Side-chain substitutions in a nanobody against a DUF4160 protein

The surface covered by the nanobody comprised a helix near the target's C terminus and an adjacent N-terminal segment. The target was a DUF4160 domain-containing protein from Pseudomonadota, possibly represented by a single domain. All structures and binding effects described here were computed, and none was measured.

Target sequence: MSPVVFRHRGYRFLFYANEGTPREPPHIHVIKDHIDAKFWLWPDVSLAYNDGFDARIVRKLIPIIEAQRGTIERAWNDFFGEAD

Starting nanobody, numbered sequentially along the chain: QVQLVESGGGLVQAGGSLRLSCAASRSISSLGFVGWYRQAPGKQRELVADIYRSGRTKYADSVKGRFTIARDNAKNTAYLQMNSLKPEDTAVYYCNALNYSDGGELLWGQGTQVTVSS

Structure prediction before any mutation:
């Protein structure tokens, strides 16, 4: 199961259920049109990898993720357990 | 479609208590976290308390020791017990829950007013 935390303009922001074994730092995947990018939440929102989005799109995604950081962190802690 | 409805707000004197309820139209055990936020006039909405599916809780520092959050899966309800209320606790209180089903849905209630007079 890949819980979707929120949606924005056709992008899905989600976790992969089995990702984090061993547990990784909190992050979020962004999916649209079969393209996947992964962003770390801490210390700042930053790109972990990008499987096909334009750099322009990546720059636009970062502030969207920043605005939702609180919700993403709560969902992460609910799904994977509380982060330190 | 899941809906959240808050109740239990009102006017109370400082030092008093209120118990807020958040009723879900679907089993609360099928939701992820359930939380309470508040927003005072002219301020940003802030997290007050969370309860996770595991039953683990988290509180804002300003309410720790005074507020208690709980969930009752049998009644599809989450509660916020607010004790030792202060005028600074005056706000509209909103419950919030994440529904992982159907591709994820962050739910908000309509809010309930809590007013603490001195």
């Amino acid at each position: 199961m890949s819980p979707v935390v929120f949606r924005h303009r056709g992008y899905r922001f989600l976790f992969y259920a089995n990702e984090g074994t061993p547990r990784e730092p909190p992050h979020i995947h962004v999916i649209k049109d079969h393209i996947d990018a992964k962003f770390w939440l801490w210390p700042d929102v930053s790109l972990a990898y990008n499987d096909g989005f334009d750099a322009r799109i990546v720059r636009k995604l970062i502030p969207i993720i920043e605005a939702q950081r609180g919700t993403i962190e709560r969902a992460w802690n609910d799904f994977f357990g509380e982060a330190d | 479609q899941v809906q959240l409805v808050e109740s239990g707000g009102g006017l109370v004197q400082a030092g008093g208590s209120l118990r807020l309820s958040c009723a879900a139209s679907r089993s609360i055990s099928s939701l992820g976290f359930v939380g309470w936020y508040r927003q005072a006039p002219g301020k940003q909405r802030e997290l007050v308390a969370d309860i996770y599916r595991s039953g683990r809780t988290k509180y804002a520092d300003s309410v720790k020791g005074r507020f208690t959050i709980a969930r009752d899966n049998a009644k599809n309800t989450a509660y916020l017990q607010m004790n030792s209320l202060k005028p600074e606790d005056t706000a509209v209180y909103y419950c919030n829950a994440l529904n992982y089903s159907d591709g994820g849905e962050l739910l908000w209630g309509q809010g309930t007013q809590v007013t603490v007079s001195s």

Initially, the target's Arg74 met binder Phe33, Tyr37, Leu47 and Asp50, the last through a salt bridge, while the target's Asp78 met Phe33, Tyr52, Arg53 and Tyr100. Each design was built from, and compared with, the current lead. Substituted residues always belong to the binder.

Design 1 had tyrosine in place of Leu98 and aspartate in place of Leu106, and the predicted verdict was improved binding. Leu98 had rested on the target's Ala75, whereas the longer tyrosine lay against Val5 and Thr71 and hydrogen-bonded to the Val5 backbone. Asp106 gave up the leucine's contact with target Thr71 and found no stable partner. Linking the target's strand and helix through one side chain plausibly helped, although neither substitution was tested alone. This design became the current lead.

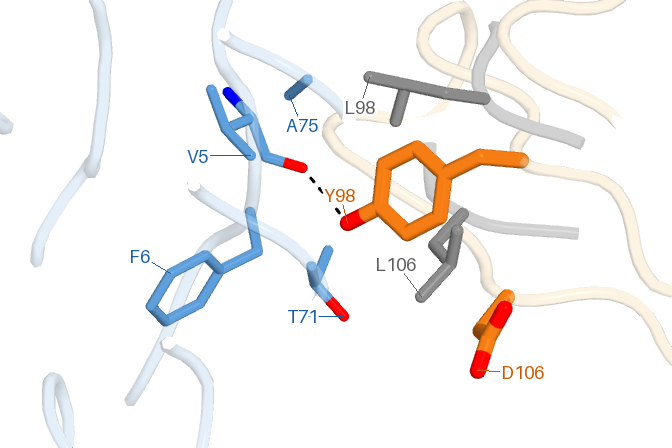
Tyrosine at 98 and aspartate at 106 are shown with target Val5, Thr71 and Ala75 (old side chains gray, new ones orange, target residues blue). These views use one predicted model apiece and draw its polar contacts as dashes; the text follows the consensus of the predictions, so the two can differ.

With proline in place of Asp50 and tyrosine in place of Gly104, design 2 was predicted to bind far less tightly. No reliable binding mode emerged. Asp50 had been salt-bridged to the target's Arg74, and Gly104 had grazed its Val5. Proline may have distorted the backbone at the base of CDR2, or the tyrosine may have lacked room.

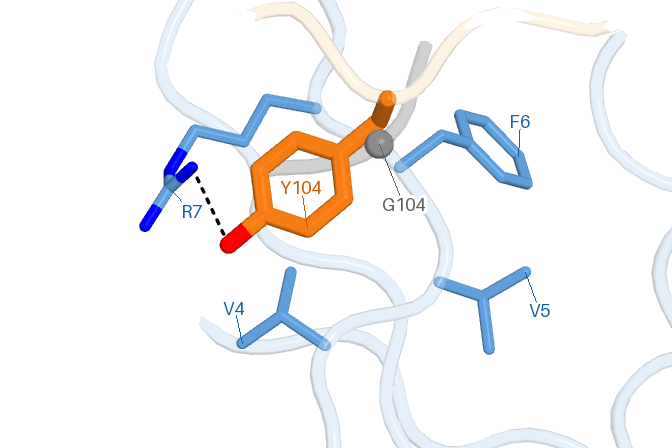
Tyrosine in place of Gly104 is shown with target Val4 to Arg7.

Design 3, with histidine in place of Gly35 and phenylalanine in place of Tyr100, showed much poorer computed binding and could not be placed with confidence. Tyr100 had lain against the target's Ala75, Asp78 and Phe79 and hydrogen-bonded to Asp78. Phenylalanine kept the ring but lacked the hydroxyl, while histidine added bulk near target Arg74. Either could have been responsible.

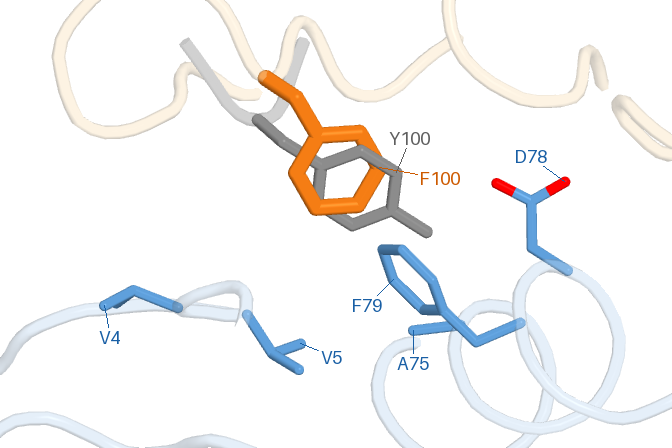
Phenylalanine in place of Tyr100, overlaid on the lead's pose, is shown with target Ala75, Asp78 and Phe79.

In design 4, tyrosine in place of Phe33 and methionine in place of Arg56 raised the expected affinity. Tyr33 kept the contact with the target's Arg74 and the backbone hydrogen bond to its Asp78. Methionine traded a salt bridge to target Asp84 for packing on Asn77. Nearby, binder Ser54 gained hydrogen bonds to the backbone of target Asn77 and Asp78 and settled against Gly81, while binder Arg53 lost its salt bridge to Asp78. A closer fit of CDR2 over the helix end apparently outweighed the lost charge pairs. Both substitutions were carried forward. In this lead, binder Thr57 also hydrogen-bonded to target Asp84, and binder Asn96 and Asp106 engaged target Arg74.

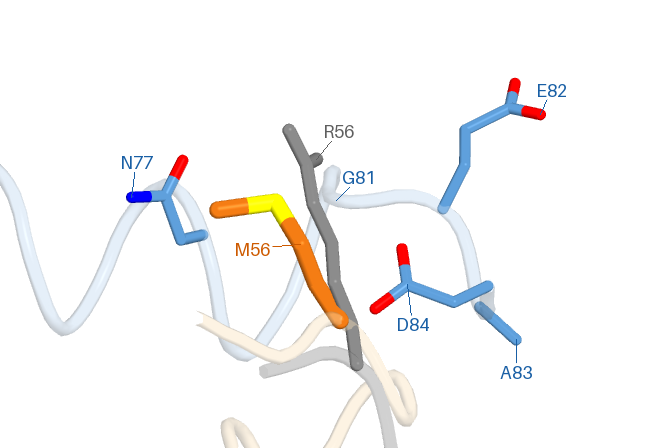
Methionine in place of Arg56 is shown with target Asn77 and Gly81 to Asp84.

Grafting isoleucine in place of Ser54 and methionine in place of Tyr98 onto the current lead, in design 5, greatly loosened its predicted grip. The new residues still touched the target's Gly81 and Thr71, respectively, but the hydrogen bonds from both positions to the target backbone disappeared. So did those from binder Thr57 and Asn96. Nonpolar contact alone seemed a poor replacement.

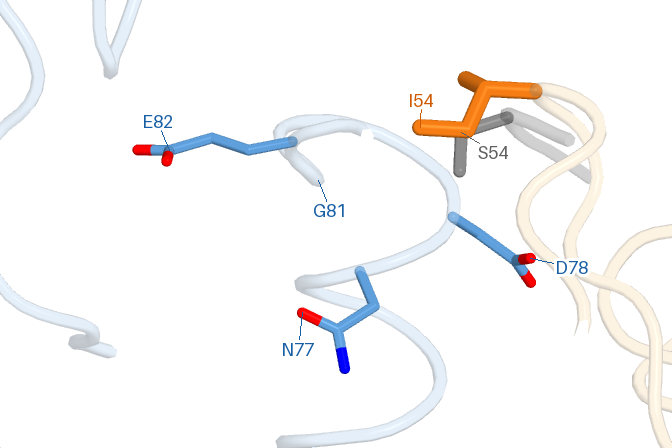
Isoleucine in place of Ser54 is shown with target Asn77, Asp78, Gly81 and Glu82.

For design 6, with serine in place of Tyr52, histidine in place of both Arg53 and Ser54, and leucine in place of Gly103, the computed verdict was much worse binding. The complex had no dependable model. The three CDR2 residues had together covered the target's Arg74, Asn77, Asp78 and Gly81, and Gly103 had skirted its N-terminal strand. Too much changed to single out a cause.

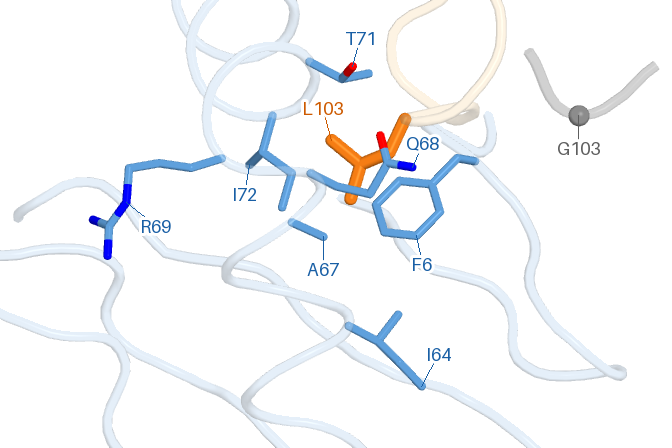
Leucine in place of Gly103, overlaid on the lead's pose, is shown with target Phe6, Gln68, Thr71 and Ile72.

With asparagine in place of both Arg53 and Tyr100, design 7 appeared in the model to bind far less tightly. The nanobody adopted a different pose, with Asn100 contacting the target's Pro63 and Asn53 just reaching its Glu66. Both original residues had held target Asp78, and Tyr100 had also spanned Pro3, Val5, Ala75 and Phe79. A short amide probably could not fill that largely nonpolar site.

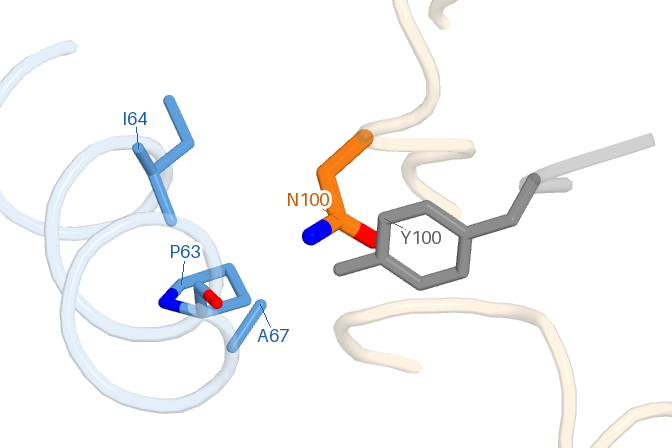
Asparagine in place of Tyr100 is shown with target Pro63, Ile64 and Ala67, with the earlier binder overlaid on the variant's pose.

Design 8, carrying valine in place of Tyr52 and phenylalanine in place of Met56, showed far poorer predicted binding, and its position on the target was uncertain. Tyr52 had stretched across the target's Arg74, Asn77 and Asp78, with Met56 also on Asn77. Valine offered much less surface, and a rigid ring may have fitted less readily than flexible methionine.

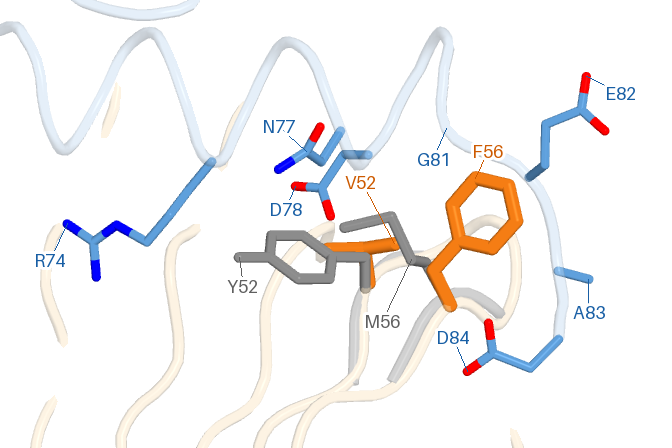
Valine at 52 and phenylalanine at 56, overlaid on the lead's pose, are shown with target Arg74, Asn77, Asp78 and Asp84.

In design 9, serine in place of both Arg53 and Asp106, glycine in place of Ser54 and leucine in place of Tyr100 sharply lowered the expected affinity. No convincing complex was obtained. The substitutions removed the Asp106 salt bridge to the target's Arg74, along with side chains that had held its Asn77 and Asp78, so the loss could have had several sources.

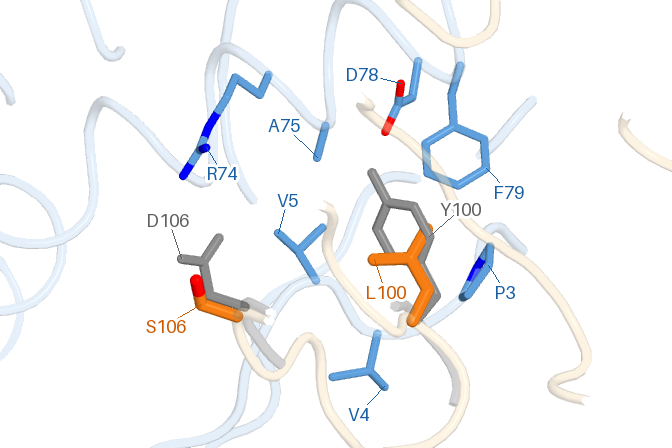
Leucine at 100 and serine at 106, overlaid on the lead's pose, are shown with target Val5, Arg74, Asp78 and Phe79.

Introducing arginine in place of Tyr52 and proline in place of Tyr98, in design 10, severely weakened the modelled grip and left the pose unresolved. Arginine would have brought positive charge beside the target's Arg74. Proline could not have reproduced the tyrosine's hydrogen bond to target Val5 and may have reshaped CDR3.

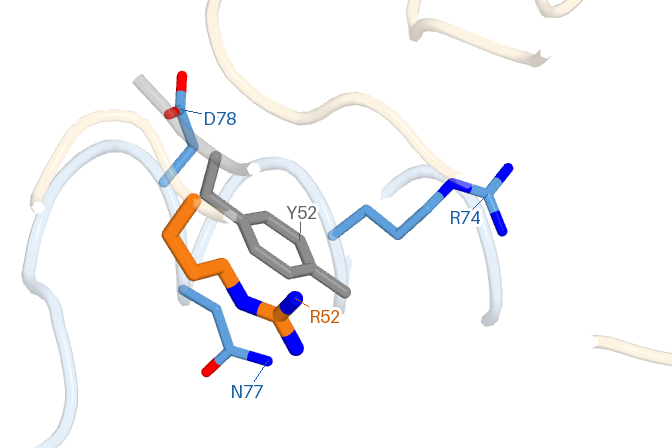
Arginine in place of Tyr52 is shown with target Arg74, Asn77 and Asp78.

For design 11, with glutamine in place of Tyr52 and arginine in place of Tyr100, the predicted verdict was much weaker binding. The nanobody found no well-defined position. Arginine could in principle have paired with the target's Asp78, but both substitutions exchanged a broad ring on the helix for a flexible polar chain, presumably at the expense of packing.

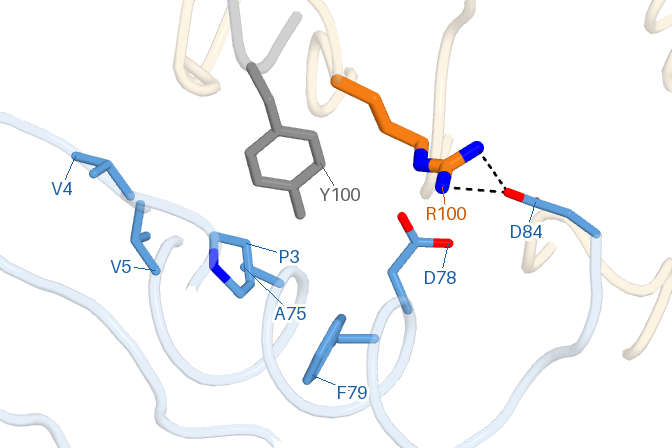
Arginine in place of Tyr100 is shown with target Pro3, Val5, Asp78 and Phe79.

With proline in place of Tyr33, asparagine in place of Ser54, and leucine in place of both Tyr98 and Asp106, design 12 was predicted to bind far less tightly. Proline still touched the target's Arg74 but, lacking an amide hydrogen, lost the backbone bond to Asp78. Asn54 only brushed the target's tail. The leucines restored the starting residues, forfeiting the hydrogen bond to target Val5 and the salt bridge to Arg74. A regained salt bridge from binder Arg53 to target Asp78 evidently did not compensate.

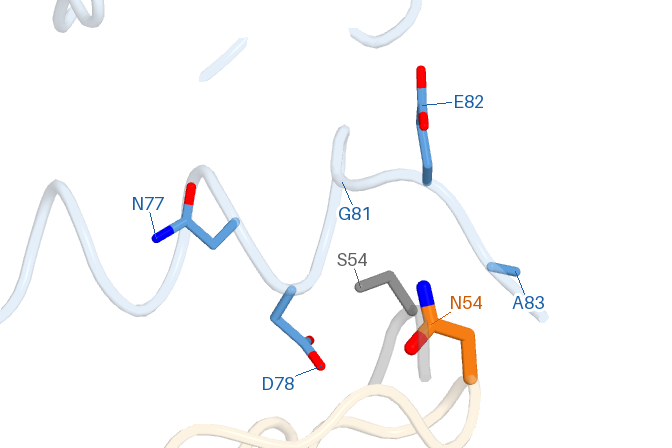
Asparagine in place of Ser54 is shown with target Asn77, Asp78 and Gly81 to Ala83.

Design 13, with lysine in place of both Thr57 and Tyr100, showed much poorer computed binding and no trustworthy pose. Thr57 had bonded to the target's Asp84 through both backbone and side chain, and Tyr100 to its Asp78. Positive charge near these aspartates was not enough, perhaps because lysine matched neither the threonine's short reach nor the tyrosine's flat surface.

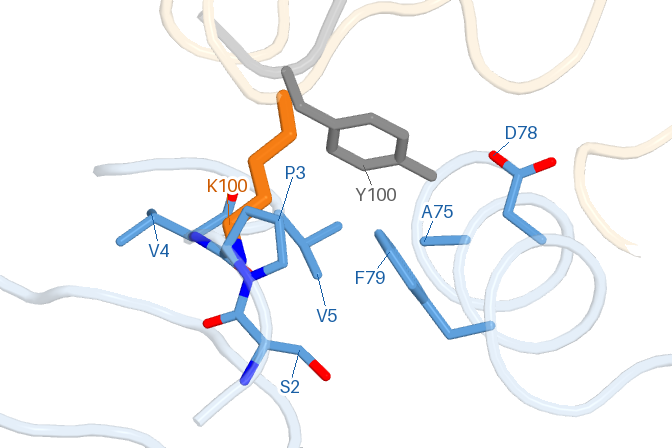
Lysine in place of Tyr100, overlaid on the lead's pose, is shown with target Pro3, Val5, Asp78 and Phe79.

In design 14, asparagine in place of Ser54 and arginine in place of Met56 greatly reduced the expected affinity. Asn54 lost the hydrogen bonds to the target's helix end. Arg56 moved from target Asn77 to Gly81 without recovering its original salt bridge, and binder Thr57 released target Asp84. Since arginine had been tolerated alongside serine in earlier leads, the asparagine was the likelier main cause.

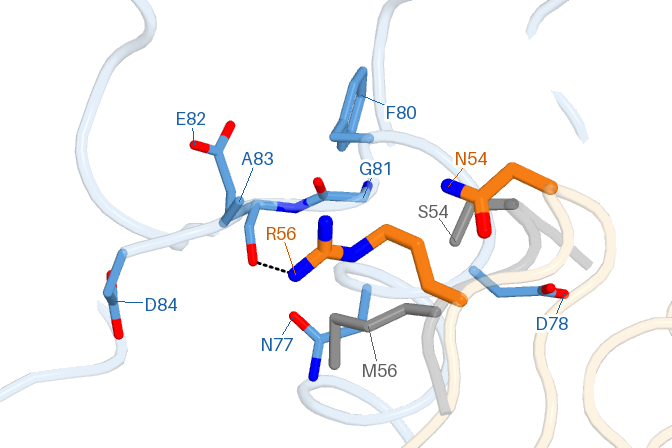
Asparagine at 54 and arginine at 56 are shown with target Asn77, Asp78, Gly81 and Asp84.

Grafting phenylalanine in place of Tyr33, methionine in place of Val34, glycine in place of Asp50 and aspartate in place of Asn99 onto the current lead, in design 15, improved its predicted grip. Phe33 made the same contacts with the target's Arg74 and Asp78 as the tyrosine, suggesting that the hydroxyl was dispensable. The other three positions had no persistent target contact before or after, Asp50 having already lost its salt bridge. The contacts therefore did not explain the gain. This design became the current lead.

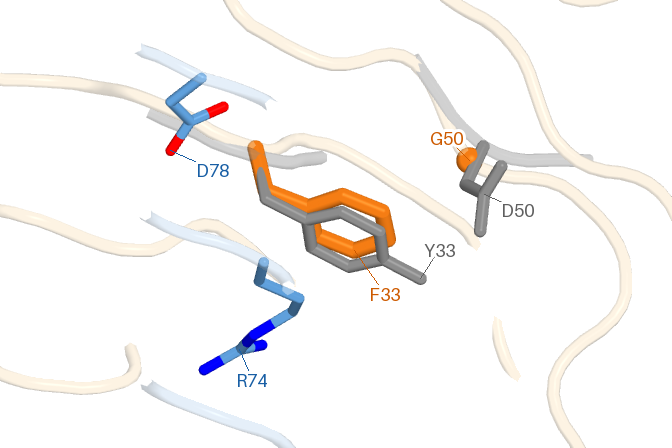
Phenylalanine at 33 and glycine at 50 are shown with target Arg74 and Asp78.

For design 16, with tyrosine in place of Ser54 and valine in place of Tyr100, the computed verdict was far worse binding. No pose was well supported. A large ring may have crowded the spot where serine met the target's Asn77 and Gly81, while valine lacked both the reach and the hydroxyl of Tyr100.

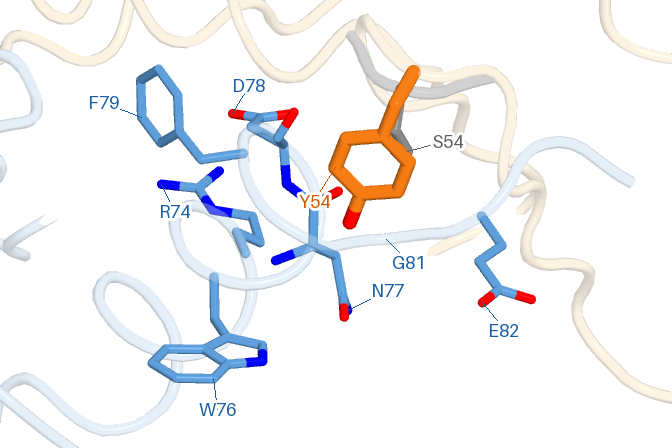
Tyrosine in place of Ser54, overlaid on the lead's pose, is shown with target Asn77, Asp78 and Gly81.

With glutamine in place of Tyr52 and methionine in place of Gly55, design 17 was modelled as binding much less tightly, with no clear placement. The ring over the target's Arg74, Asn77 and Asp78 was again removed. Gly55 had only skimmed target Ala83 and Asp84, but a side chain there may have strained the CDR2 turn.

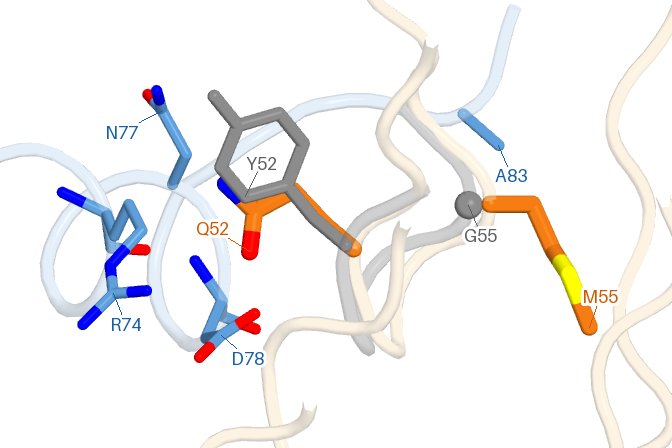
Glutamine at 52 and methionine at 55, overlaid on the lead's pose, are shown with target Arg74, Asn77, Asp78 and Ala83.

Design 18, with leucine in place of both Tyr52 and Gly103, showed far poorer predicted binding and an indeterminate pose. Leucine retained hydrophobic character at 52 but not the flat face that had covered the target helix. At 103 it added bulk where glycine had passed close to target Val4 through Arg7.

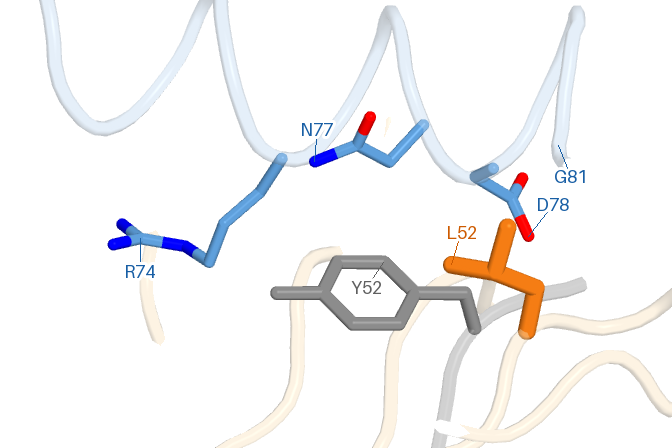
Leucine in place of Tyr52 is shown with target Arg74, Asn77, Asp78 and Gly81.

In design 19, proline in place of Gly32, leucine in place of Gly55, valine in place of Tyr98 and isoleucine in place of Gly103 markedly lowered the expected affinity. The complex could not be modelled reliably. Valine could not supply the tyrosine's hydrogen bond to the target's Val5. The three glycines had made only glancing contact, so any contribution from them probably lay in clearance or loop shape.

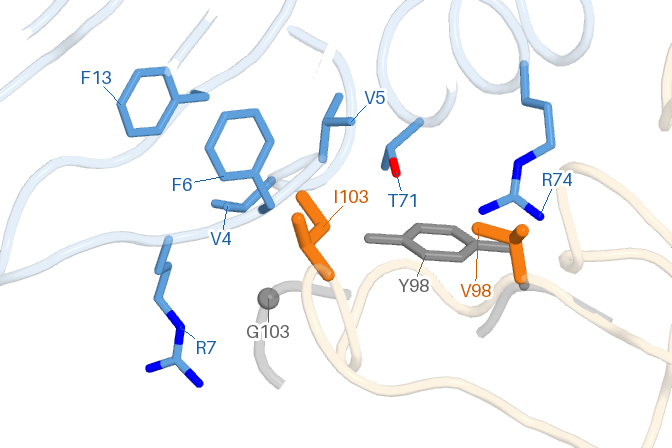
Isoleucine at 103 and valine at 98, overlaid on the lead's pose, are shown with target Val5, Arg7, Thr71 and Arg74.

Design 15 was the best overall, with a confidently modelled interface and much stronger predicted binding than the starting nanobody. It retained Met34, Gly50, Met56, Tyr98, Asp99 and Asp106, with position 33 restored to phenylalanine.

Its sequence was: QVQLVESGGGLVQAGGSLRLSCAASRSISSLGFMGWYRQAPGKQRELVAGIYRSGMTKYADSVKGRFTIARDNAKNTAYLQMNSLKPEDTAVYYCNAYDYSDGGEDLWGQGTQVTVSS

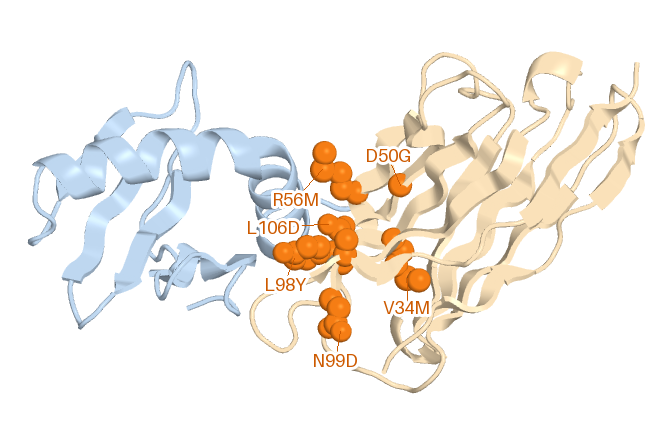
The whole complex is shown with the target pale blue, the binder pale orange and side chains differing from the start as orange spheres.

Overall, the predictions favored aromatic cover of the target helix, secured by hydrogen bonds. Binder Phe33 and Tyr52 lay over target Arg74, which also paired with binder Asn96 and Asp106. Target Asp78 was held by the backbone of binder residues 33 and 53 and by Tyr100. Tyrosines at 98 and 100 linked the helix to the target's N-terminal segment. At the helix end and tail, the preferred binder residues were a small hydroxyl-bearing serine at 54, a flexible methionine at 56 and a threonine at 57 facing target Asp84.

The predictions disfavored replacing binder Tyr52, Ser54, Tyr98 or Tyr100, adding bulk at Gly55 or Gly103, introducing proline near the interface, and trading aromatic packing for positive charge. Because every design combined substitutions, these preferences remained inferences, best supported at the positions varied repeatedly.